The starting design is a 117-residue nanobody (VHH) directed at a TfoX N-terminal domain-containing protein from Microbacteriaceae. All structures and binding outcomes described here are computed predictions, and none comes from an assay.

Target sequence: MTDSPSVAFDLLTTQLLDDPDLDVSVTVTGLHVRGRLFAYLDDDALVVDLPRSRAADLVERGVAAPVVAGRAEPKGSWVSIADAEDWPELASEAHQFVGEPAVGMDS

Starting design: QLQLVESGGGLVQAGGSMRLSCAASGFSDGYGMGWHRQAPGKQRELVAKIFLYTTEYDDSVKGRFTISRDNTKNTVYLQMNSLKVEDTAVYYCAALAKEGGRLREYWGQGTQVTVSS

Co-folded model of the target and the binder:
């Protein structure tokens, strides 16, 4: 069975929720880490919040498309990933990035 | 704490219809809600499950049973049409929810569905 985007996202969600170390929760708006939205499904693509330089690189390489206005204010930049084979890795990157606590002393 | 409360079971003639309901209480973030059944002498088996975007059905009920969810009430329904004697079983509501950071499966107490010829 070839997974549709909806199936791929629900599988990803289940995998992330099942890992207690990740502190992931889900709402109707998408996937959260420590209450912060880091990924969601929109228009058959995974939208993720990544560091600005990483997001720009993915867009330049054609892996991602830019997203101007996401469902929440991003920590970095929202980008849209159409190829579901890329979703596990990029969702993990977004989870790690958004889940990092702010460290004001290391500026 | 998550509690699952089932309703709607009973006796129905073959070819008839029945609707089961399951209300989740205790929090708003239940995930992967659905129905399983256990016929006499058999193991508990999946009937239908609903996620954020997708549903799953056992092949034996496809086209006859429909799962649906009312997110405003945190309630899942199983509409069962064209019932067969083979559908006779105890039907259990189930949901996935996090407890202590772990995804755990919660179960209702079950409701008997009996289909007579």
């Amino acid at each position: 069975m070839t997974d549709s985007p909806s199936v791929a996202f629900d599988l990803l969600t289940t995998q992330l929720l099942d890992d207690p170390d990740l502190d992931v929760s889900v709402t109707v708006t998408g996937l959260h880490v420590r209450g912060r939205l880091f990924a969601y499904l929109d228009d058959d693509a995974l939208v993720v919040d990544l560091p600005r330089s990483r997001a720009a690189d993915l867009v330049e390489r054609g892996v991602a498309a830019p997203v101007v206005a996401g469902r929440a204010e991003p920590k970095g930049s929202w980008v849209s990933i159409a190829d579901a084979e890329d979703w596990p890795e990029l969702a993990s990157e977004a989870h790690q990035f958004v889940g990092e606590p702010a460290v004001g002393m290391d500026s | 704490q998550l509690q699952l409360v089932e309703s709607g079971g009973g006796l129905v003639q073959a070819g008839g219809s029945m609707r089961l309901s399951c209300a989740a209480s205790g929090f708003s973030d239940g995930y992967g809600m659905g129905w399983h059944r256990q016929a006499p002498g058999k193991q508990r088996e999946l009937v239908a499950k609903i996620f954020l975007y997708t549903t799953e059905y056992d092949d034996s009920v496809k086209g006859r049973f429909t799962i649906s969810r009312d997110n405003t009430k945190n309630t899942v329904y199983l509409q069962m049409n064209s019932l067969k004697v083979e559908d006779t079983a105890v039907y259990y509501c189930a949901a996935l929810a996090k407890e202590g950071g772990r995804l755990r499966e919660y179960w209702g107490q079950g409701t008997q569905v009996t289909v007579s010829s």

Residues are numbered sequentially along each chain, not by an antibody scheme. The nanobody sits along a helical stretch of the target. In CDR2, Phe51, Tyr53 and Thr54 gather around target Asp10, while Tyr31 of CDR1 lies against target Thr13, Thr14 and Leu17. CDR3 covers the far end, where Lys98, Arg102 and Leu103 between them reach target Leu17, Asp18, Pro20 and Val24. Each mutant is built on and compared with the best design so far, called the reference.

## Mutant 1: p.Leu103Ile

Under p.Leu103Ile, binding to the target is predicted to be worse. Leu103 in CDR3 rests against target Leu17 and Asp18, but the isoleucine mutant cannot be placed reliably. The two side chains are alike in size and hydrophobicity, so shape is the likely issue: isoleucine branches closer to the backbone. The starting design remains the reference.

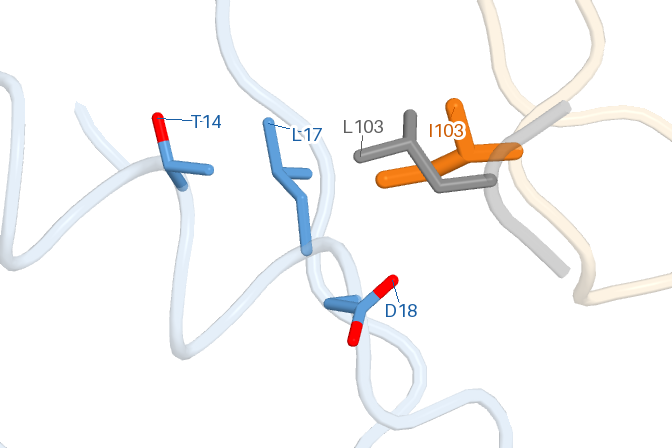
The site of p.Leu103Ile, with the old side chain in gray, the new one in orange, and target Thr14, Leu17 and Asp18 in blue. Dashes in these pictures mark polar contacts in a single prediction; the discussion ignores those that don't recur across predictions.

## Mutant 2: p.Leu103Asp

Our model suggests that p.Leu103Asp greatly hinders recognition of the target. No dependable binding arrangement emerges. Aspartate would take away the nonpolar surface that meets target Leu17 and put a negative charge beside target Asp18, which may explain why it costs more than isoleucine. Leu103 stays.

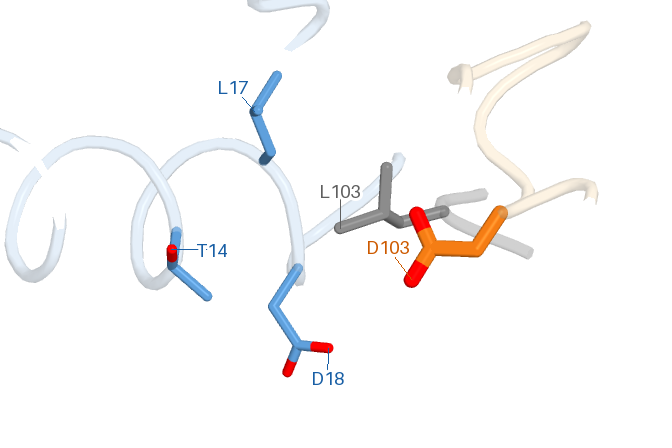
The p.Leu103Asp mutation beside target Thr14, Leu17 and Asp18.

## Mutant 3: p.Phe51Ser + p.Tyr53Glu + p.Thr54Val

If p.Phe51Ser + p.Tyr53Glu + p.Thr54Val is engineered into CDR2, the target is expected to find the binder a far looser partner. In the reference, Phe51 touches target Asp10, Tyr53 lies against target Ser6, Phe9, Asp10 and Leu41, and Thr54 hydrogen-bonds to Asp10. The mutant's position is uncertain. It loses two aromatic rings and the threonine hydroxyl while bringing an acid near Asp10. Any of these changes could hurt, and none is kept.

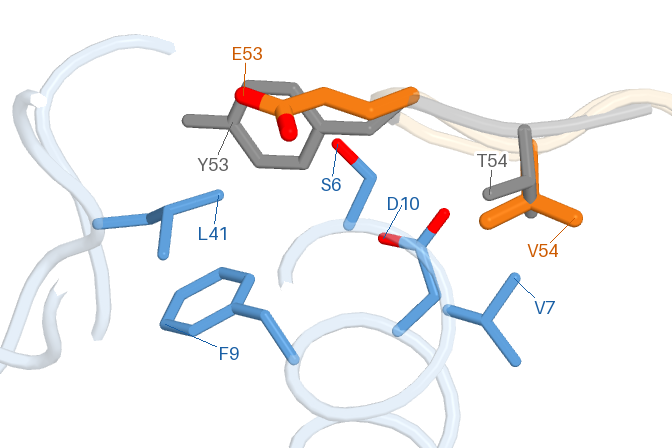
The p.Tyr53Glu and p.Thr54Val mutations overlaid on the reference pose, with target Ser6, Val7, Phe9, Asp10 and Leu41.

## Mutant 4: p.Tyr53Arg + p.Arg102His + p.Leu103Asp

For p.Tyr53Arg + p.Arg102His + p.Leu103Asp, computed affinity is much worsened. These mutations alter both ends of the interface: the CDR2 ring against target Phe9 and Leu41, and the CDR3 residues against target Pro20, Leu17 and Asp18. The new contacts cannot be read with confidence. Asp103 is already very damaging alone, so the result says little about the other two mutations. The reference stands.

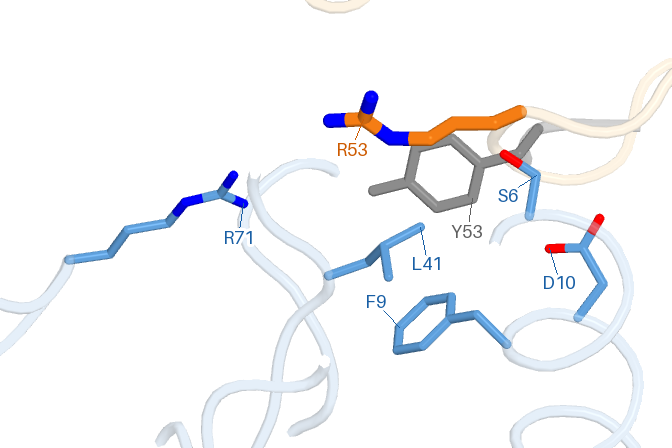
The p.Tyr53Arg mutation among target Ser6, Phe9, Asp10, Leu41 and Arg71.

## Mutant 5: p.Leu52Lys + p.Arg102Ile + p.Leu103Lys

Where p.Leu52Lys + p.Arg102Ile + p.Leu103Lys is made, predicted affinity falls steeply. Leu52 in CDR2 only grazes target Phe9, Asp10 and Val26, whereas Arg102 lies on target Pro20 and Leu103 on target Leu17 and Asp18. The mutant yields no trustworthy complex. Losing Leu103 is a plausible cause, given the single mutants there, but the three effects cannot be separated. All are discarded.

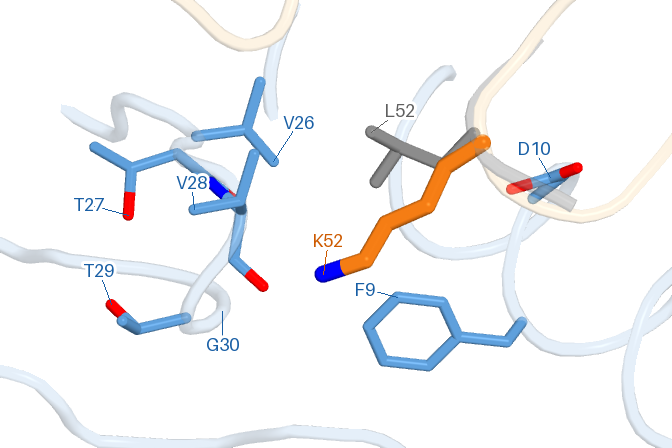
The p.Leu52Lys mutation overlaid on the reference pose, near target Phe9, Asp10 and Val26 through Gly30.

## Mutant 6: p.Lys98Leu

Taken alone, the p.Lys98Leu mutant is predicted to bind far less tightly than the reference. Lys98 in CDR3 leans on target Leu17 and hydrogen-bonds to the target backbone at Leu17 and Val24. With leucine, the binder finds no convincing placement. Leucine offers a nonpolar surface but has no amino group to engage backbone carbonyls, so the lysine's tip probably serves as an anchor. Lys98 is retained.

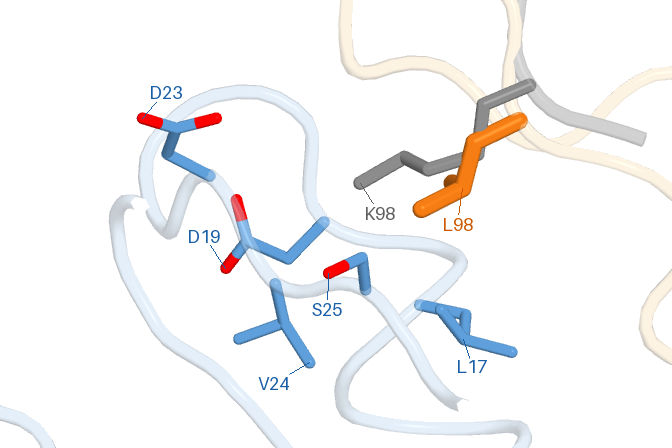
The p.Lys98Leu mutation overlaid on the reference pose, with target Leu17, Asp19, Asp23, Val24 and Ser25.

## Mutant 7: p.Arg102Ser

Under p.Arg102Ser, modelled binding is essentially unaffected. Arg102 in CDR3 rests on target Pro20, which the shorter serine only brushes. Neither that contact nor the positive charge seems to contribute much, a reminder that a residue can touch the target without holding it. With no clear gain, the reference keeps Arg102.

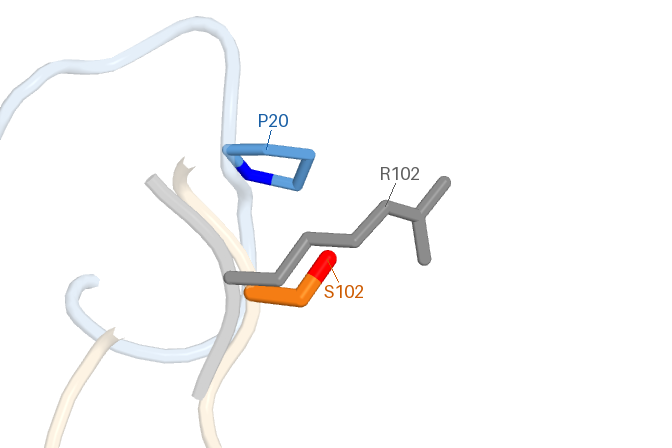
The p.Arg102Ser mutation next to target Pro20.

## Mutant 8: p.Thr54Ser

Our model suggests that p.Thr54Ser enhances recognition of the target. Like threonine, serine at this CDR2 position sits against target Ser6 and Val7 and hydrogen-bonds to target Asp10 through its backbone and side chain. The contacts therefore do not explain the gain, though dropping the methyl group may let the hydroxyl settle more comfortably. This mutant becomes the reference.

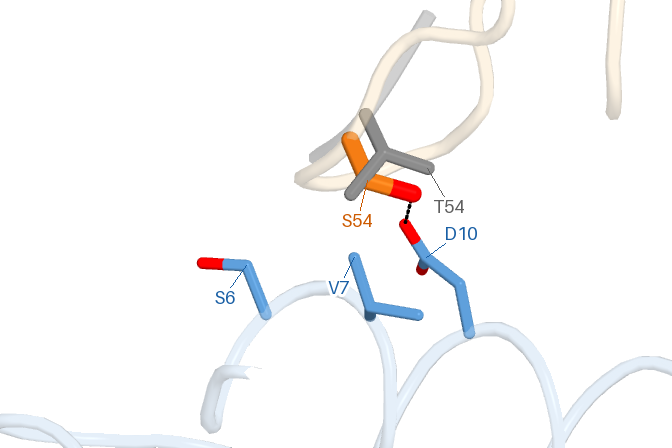
The p.Thr54Ser mutation with target Ser6, Val7 and Asp10.

## Mutant 9: p.Leu52Tyr

If p.Leu52Tyr is introduced, the binder is expected to be a looser partner. Leu52 skims target Phe9, Asp10, Val26, Thr27 and Val28. Tyrosine presses against the last three, and the backbone of binder Tyr53 gains a hydrogen bond to target Ser6. These added contacts do not account for the loss; the larger ring may carry a cost in strain or in shedding water. Leu52 stays.

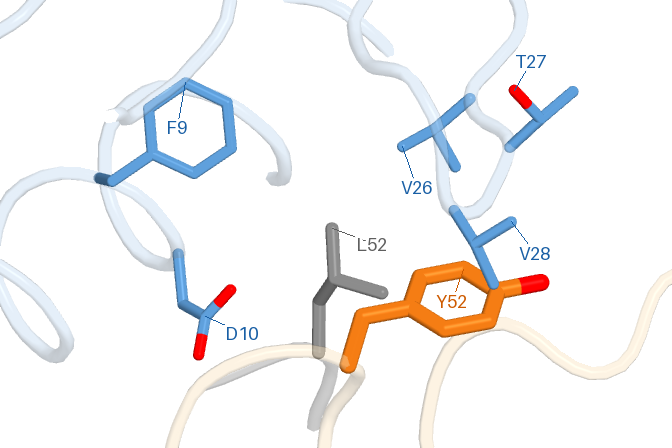
The p.Leu52Tyr mutation with target Phe9, Asp10, Val26, Thr27 and Val28.

## Mutant 10: p.Tyr53Ile

With p.Tyr53Ile, computed affinity worsens sharply. Tyr53 fits against target Ser6, Phe9, Asp10 and Leu41, and its backbone hydrogen-bonds to Asp10. The isoleucine mutant has no well-defined position on the target. Hydrophobicity alone appears insufficient here, perhaps because a short, branched side chain cannot stand in for a flat ring. The reference is unchanged.

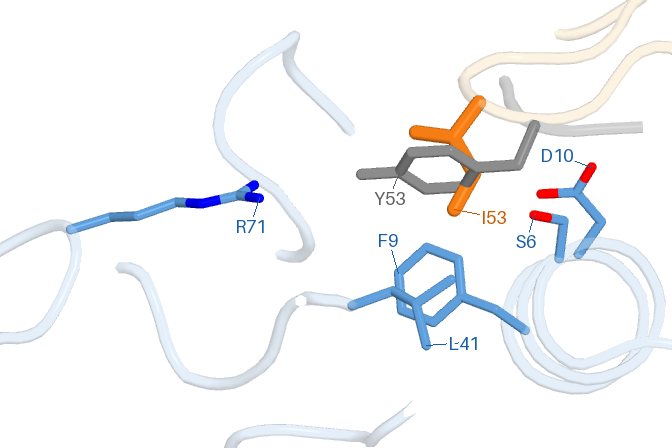
The p.Tyr53Ile mutation among target Ser6, Phe9, Asp10, Leu41 and Arg71.

## Mutant 11: p.Tyr53Asn

Where p.Tyr53Asn is made, predicted affinity drops a long way. The complex is again too uncertain to show new contacts. Asparagine is small and polar, and probably cannot cover target Phe9 and Leu41 as the tyrosine ring does. The mutation is not carried forward.

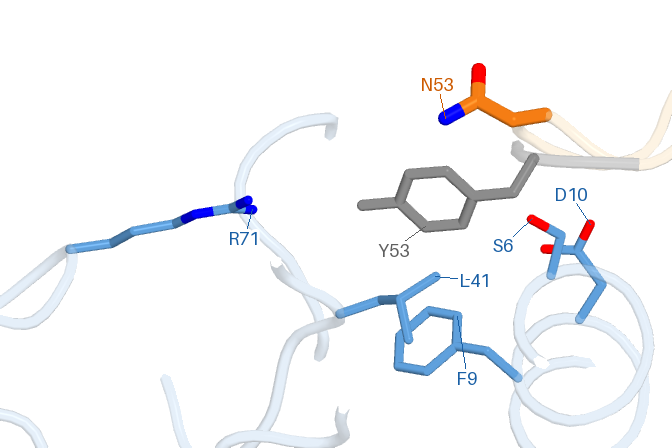
The p.Tyr53Asn mutation overlaid on the reference pose, with target Ser6, Phe9, Asp10, Leu41 and Arg71.

## Mutant 12: p.Asp29Phe

On its own, p.Asp29Phe is predicted to give tighter binding than the reference. Asp29 in CDR1 hardly reaches target Val26, whereas phenylalanine lies across Val26, Thr27 and Val28, where a target strand runs into a loop. This valine-rich patch likely suits a nonpolar ring better than a carboxylate, which prefers water. The new reference carries Phe29 and Ser54.

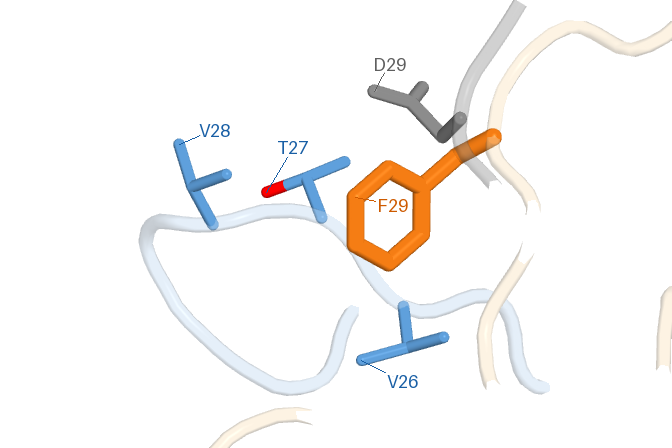
The p.Asp29Phe mutation beside target Val26, Thr27 and Val28.

## Mutant 13: p.Tyr53Ile

Under p.Tyr53Ile, now made alongside Phe29, binding is predicted to be far worse. In this reference, Tyr53 contacts target Ser6, Phe9 and Leu41 and keeps its backbone hydrogen bond to target Asp10. Isoleucine again leaves the binder without a credible placement, so the added CDR1 contact apparently cannot make up for it. The reference holds.

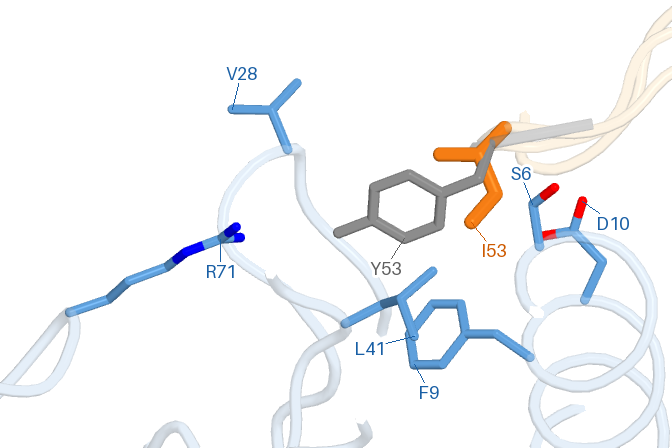
The p.Tyr53Ile mutation with target Ser6, Phe9, Asp10, Val28, Leu41 and Arg71.

## Mutant 14: p.Phe29Asp + p.Tyr53Phe + p.Thr55Ala

For p.Phe29Asp + p.Tyr53Phe + p.Thr55Ala, modelled affinity is greatly worsened. Returning to Asp29 gives up the contact with target Val26, Thr27 and Val28, and binder Asn71 also loses touch with Val28. Phe53 preserves the tyrosine's contacts and also leans on target Asp10, while position 55 has no lasting contact before or after. The uncovered valine patch is the most visible explanation, although the two CDR2 mutations may share the blame. None is kept.

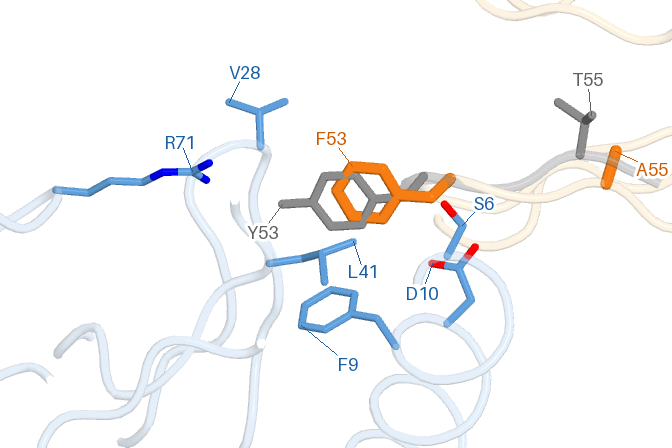
The p.Tyr53Phe and p.Thr55Ala mutations with target Ser6, Phe9, Asp10, Val28, Leu41 and Arg71.

## Mutant 15: p.Ser54Asp

If p.Ser54Asp is engineered into the binder, the target is expected to find it a much looser partner. The Ser54 hydroxyl hydrogen-bonds to target Asp10, and the mutant has no reliable bound arrangement. A charged aspartate cannot donate that bond and would face another carboxylate, so repulsion is a likely contributor. Ser54 stays.

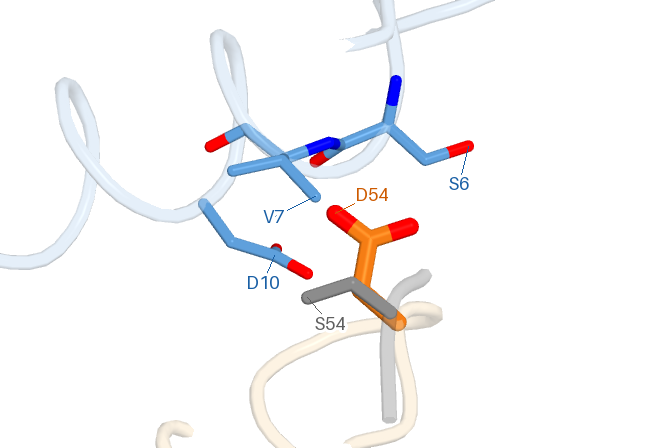
The p.Ser54Asp mutation overlaid on the reference pose, with target Ser6, Val7 and Asp10.

## Mutant 16: p.Ser54Asn

With p.Ser54Asn, computed affinity is severely reduced. Serine's contacts with target Ser6, Val7 and Asp10 give way to an uncertain complex. Asparagine is neutral and can donate hydrogen bonds, so charge cannot be the whole story at this position. Together with serine's advantage over threonine, this suggests a tight space suited to a small hydroxyl side chain. The reference is retained.

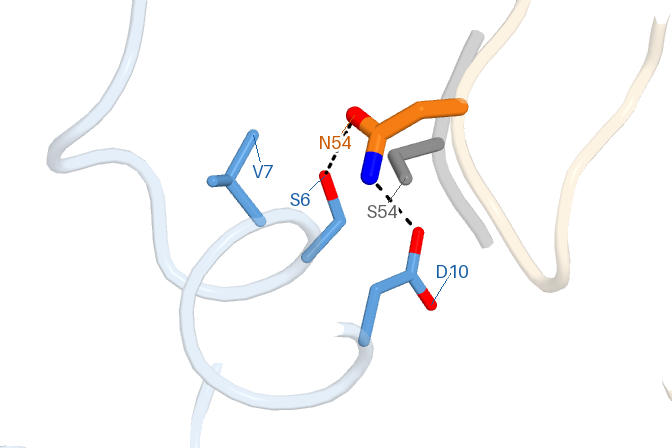
The p.Ser54Asn mutation beside target Ser6, Val7 and Asp10.

## Mutant 17: p.Tyr31Phe + p.Phe51Met + p.Tyr53His

Where p.Tyr31Phe + p.Phe51Met + p.Tyr53His is made, predicted affinity climbs. In CDR1, Phe31 gives up the tyrosine's hydrogen bonds to target Thr14 and the Asp10 backbone, but still covers target Thr13, Thr14, Leu17 and Val26 and now rests against Asp10. In CDR2, Met51 touches Asp10 as phenylalanine did. His53 keeps a ring against target Ser6, Phe9 and Leu41, and its backbone hydrogen-bonds to Ser6 as well as Asp10. Binder Leu103 also gains contact with target Thr14.

The loops may fit the helix more snugly, but no single mutation can be given the credit. All three pass into the reference.

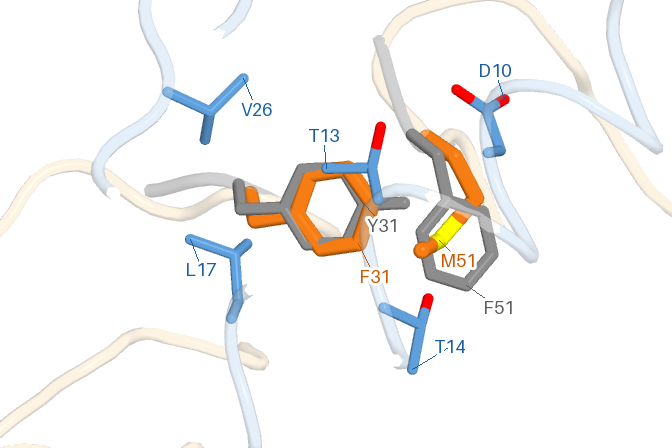
The p.Tyr31Phe and p.Phe51Met mutations with target Asp10, Thr13, Thr14, Leu17 and Val26.

## Mutant 18: p.Leu52Tyr

Added alone to this reference, p.Leu52Tyr is predicted to make binding much less tight. Tyrosine again replaces leucine's glancing contacts with firmer ones on target Val26, Thr27 and Val28, and binder His53 now presses on target Asp10. As before, the contacts do not explain the loss, though crowding of the neighbouring loops is possible. Leu52 is kept.

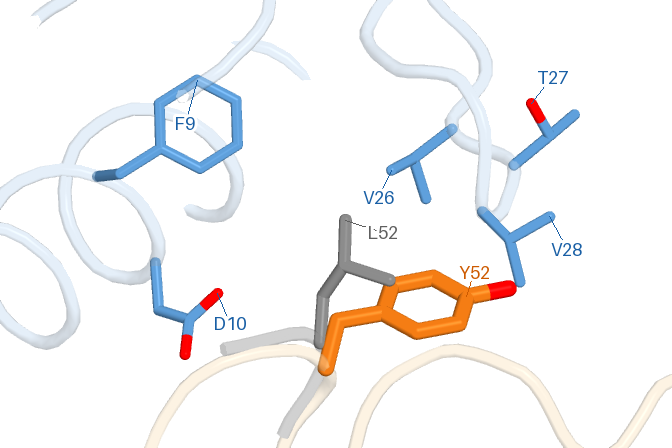
The p.Leu52Tyr mutation near target Phe9, Asp10, Val26, Thr27 and Val28.

## What this target wants

The best design overall is mutant 17, which differs from the start by p.Asp29Phe + p.Tyr31Phe + p.Phe51Met + p.Tyr53His + p.Thr54Ser. It is predicted to bind far better than the starting design, and its interface is modelled with moderate confidence.

Final design: QLQLVESGGGLVQAGGSMRLSCAASGFSFGFGMGWHRQAPGKQRELVAKIMLHSTEYDDSVKGRFTISRDNTKNTVYLQMNSLKVEDTAVYYCAALAKEGGRLREYWGQGTQVTVSS

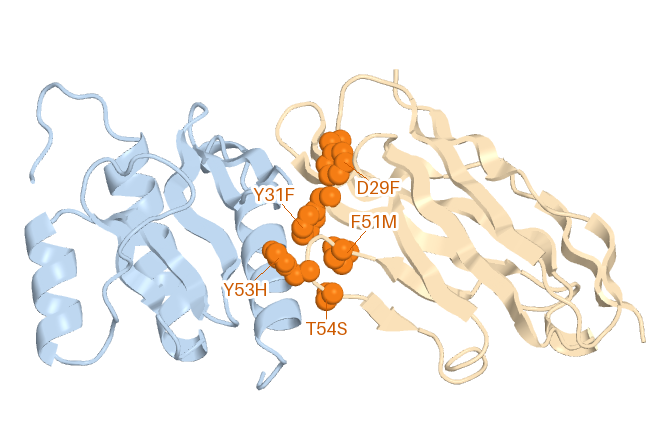
The whole final complex, with the target in pale blue, the binder in pale orange and side chains that differ from the start as orange spheres.

Around target Asp10, the predictions favor a small hydroxyl side chain at binder position 54, with serine preferred to threonine, and a flat ring at 53 against target Phe9 and Leu41. His53 does well in company with Met51 and with Phe31, which covers the helix, although their individual shares are unknown. A nonpolar ring at binder position 29 is favored over an acid for the target's Val26 to Val28 patch. In CDR3, the predictions favor lysine at 98 to engage the target backbone and leucine at 103 against target Leu17, while position 102 tolerates serine.

They disfavor aspartate at binder positions 54 and 103, where it faces the target's own acids, as well as asparagine at 54, isoleucine or asparagine at 53, leucine at 98 and even the conservative isoleucine at 103. They also favor leaving position 52 as leucine, since tyrosine there touches the target more firmly yet is predicted to weaken binding.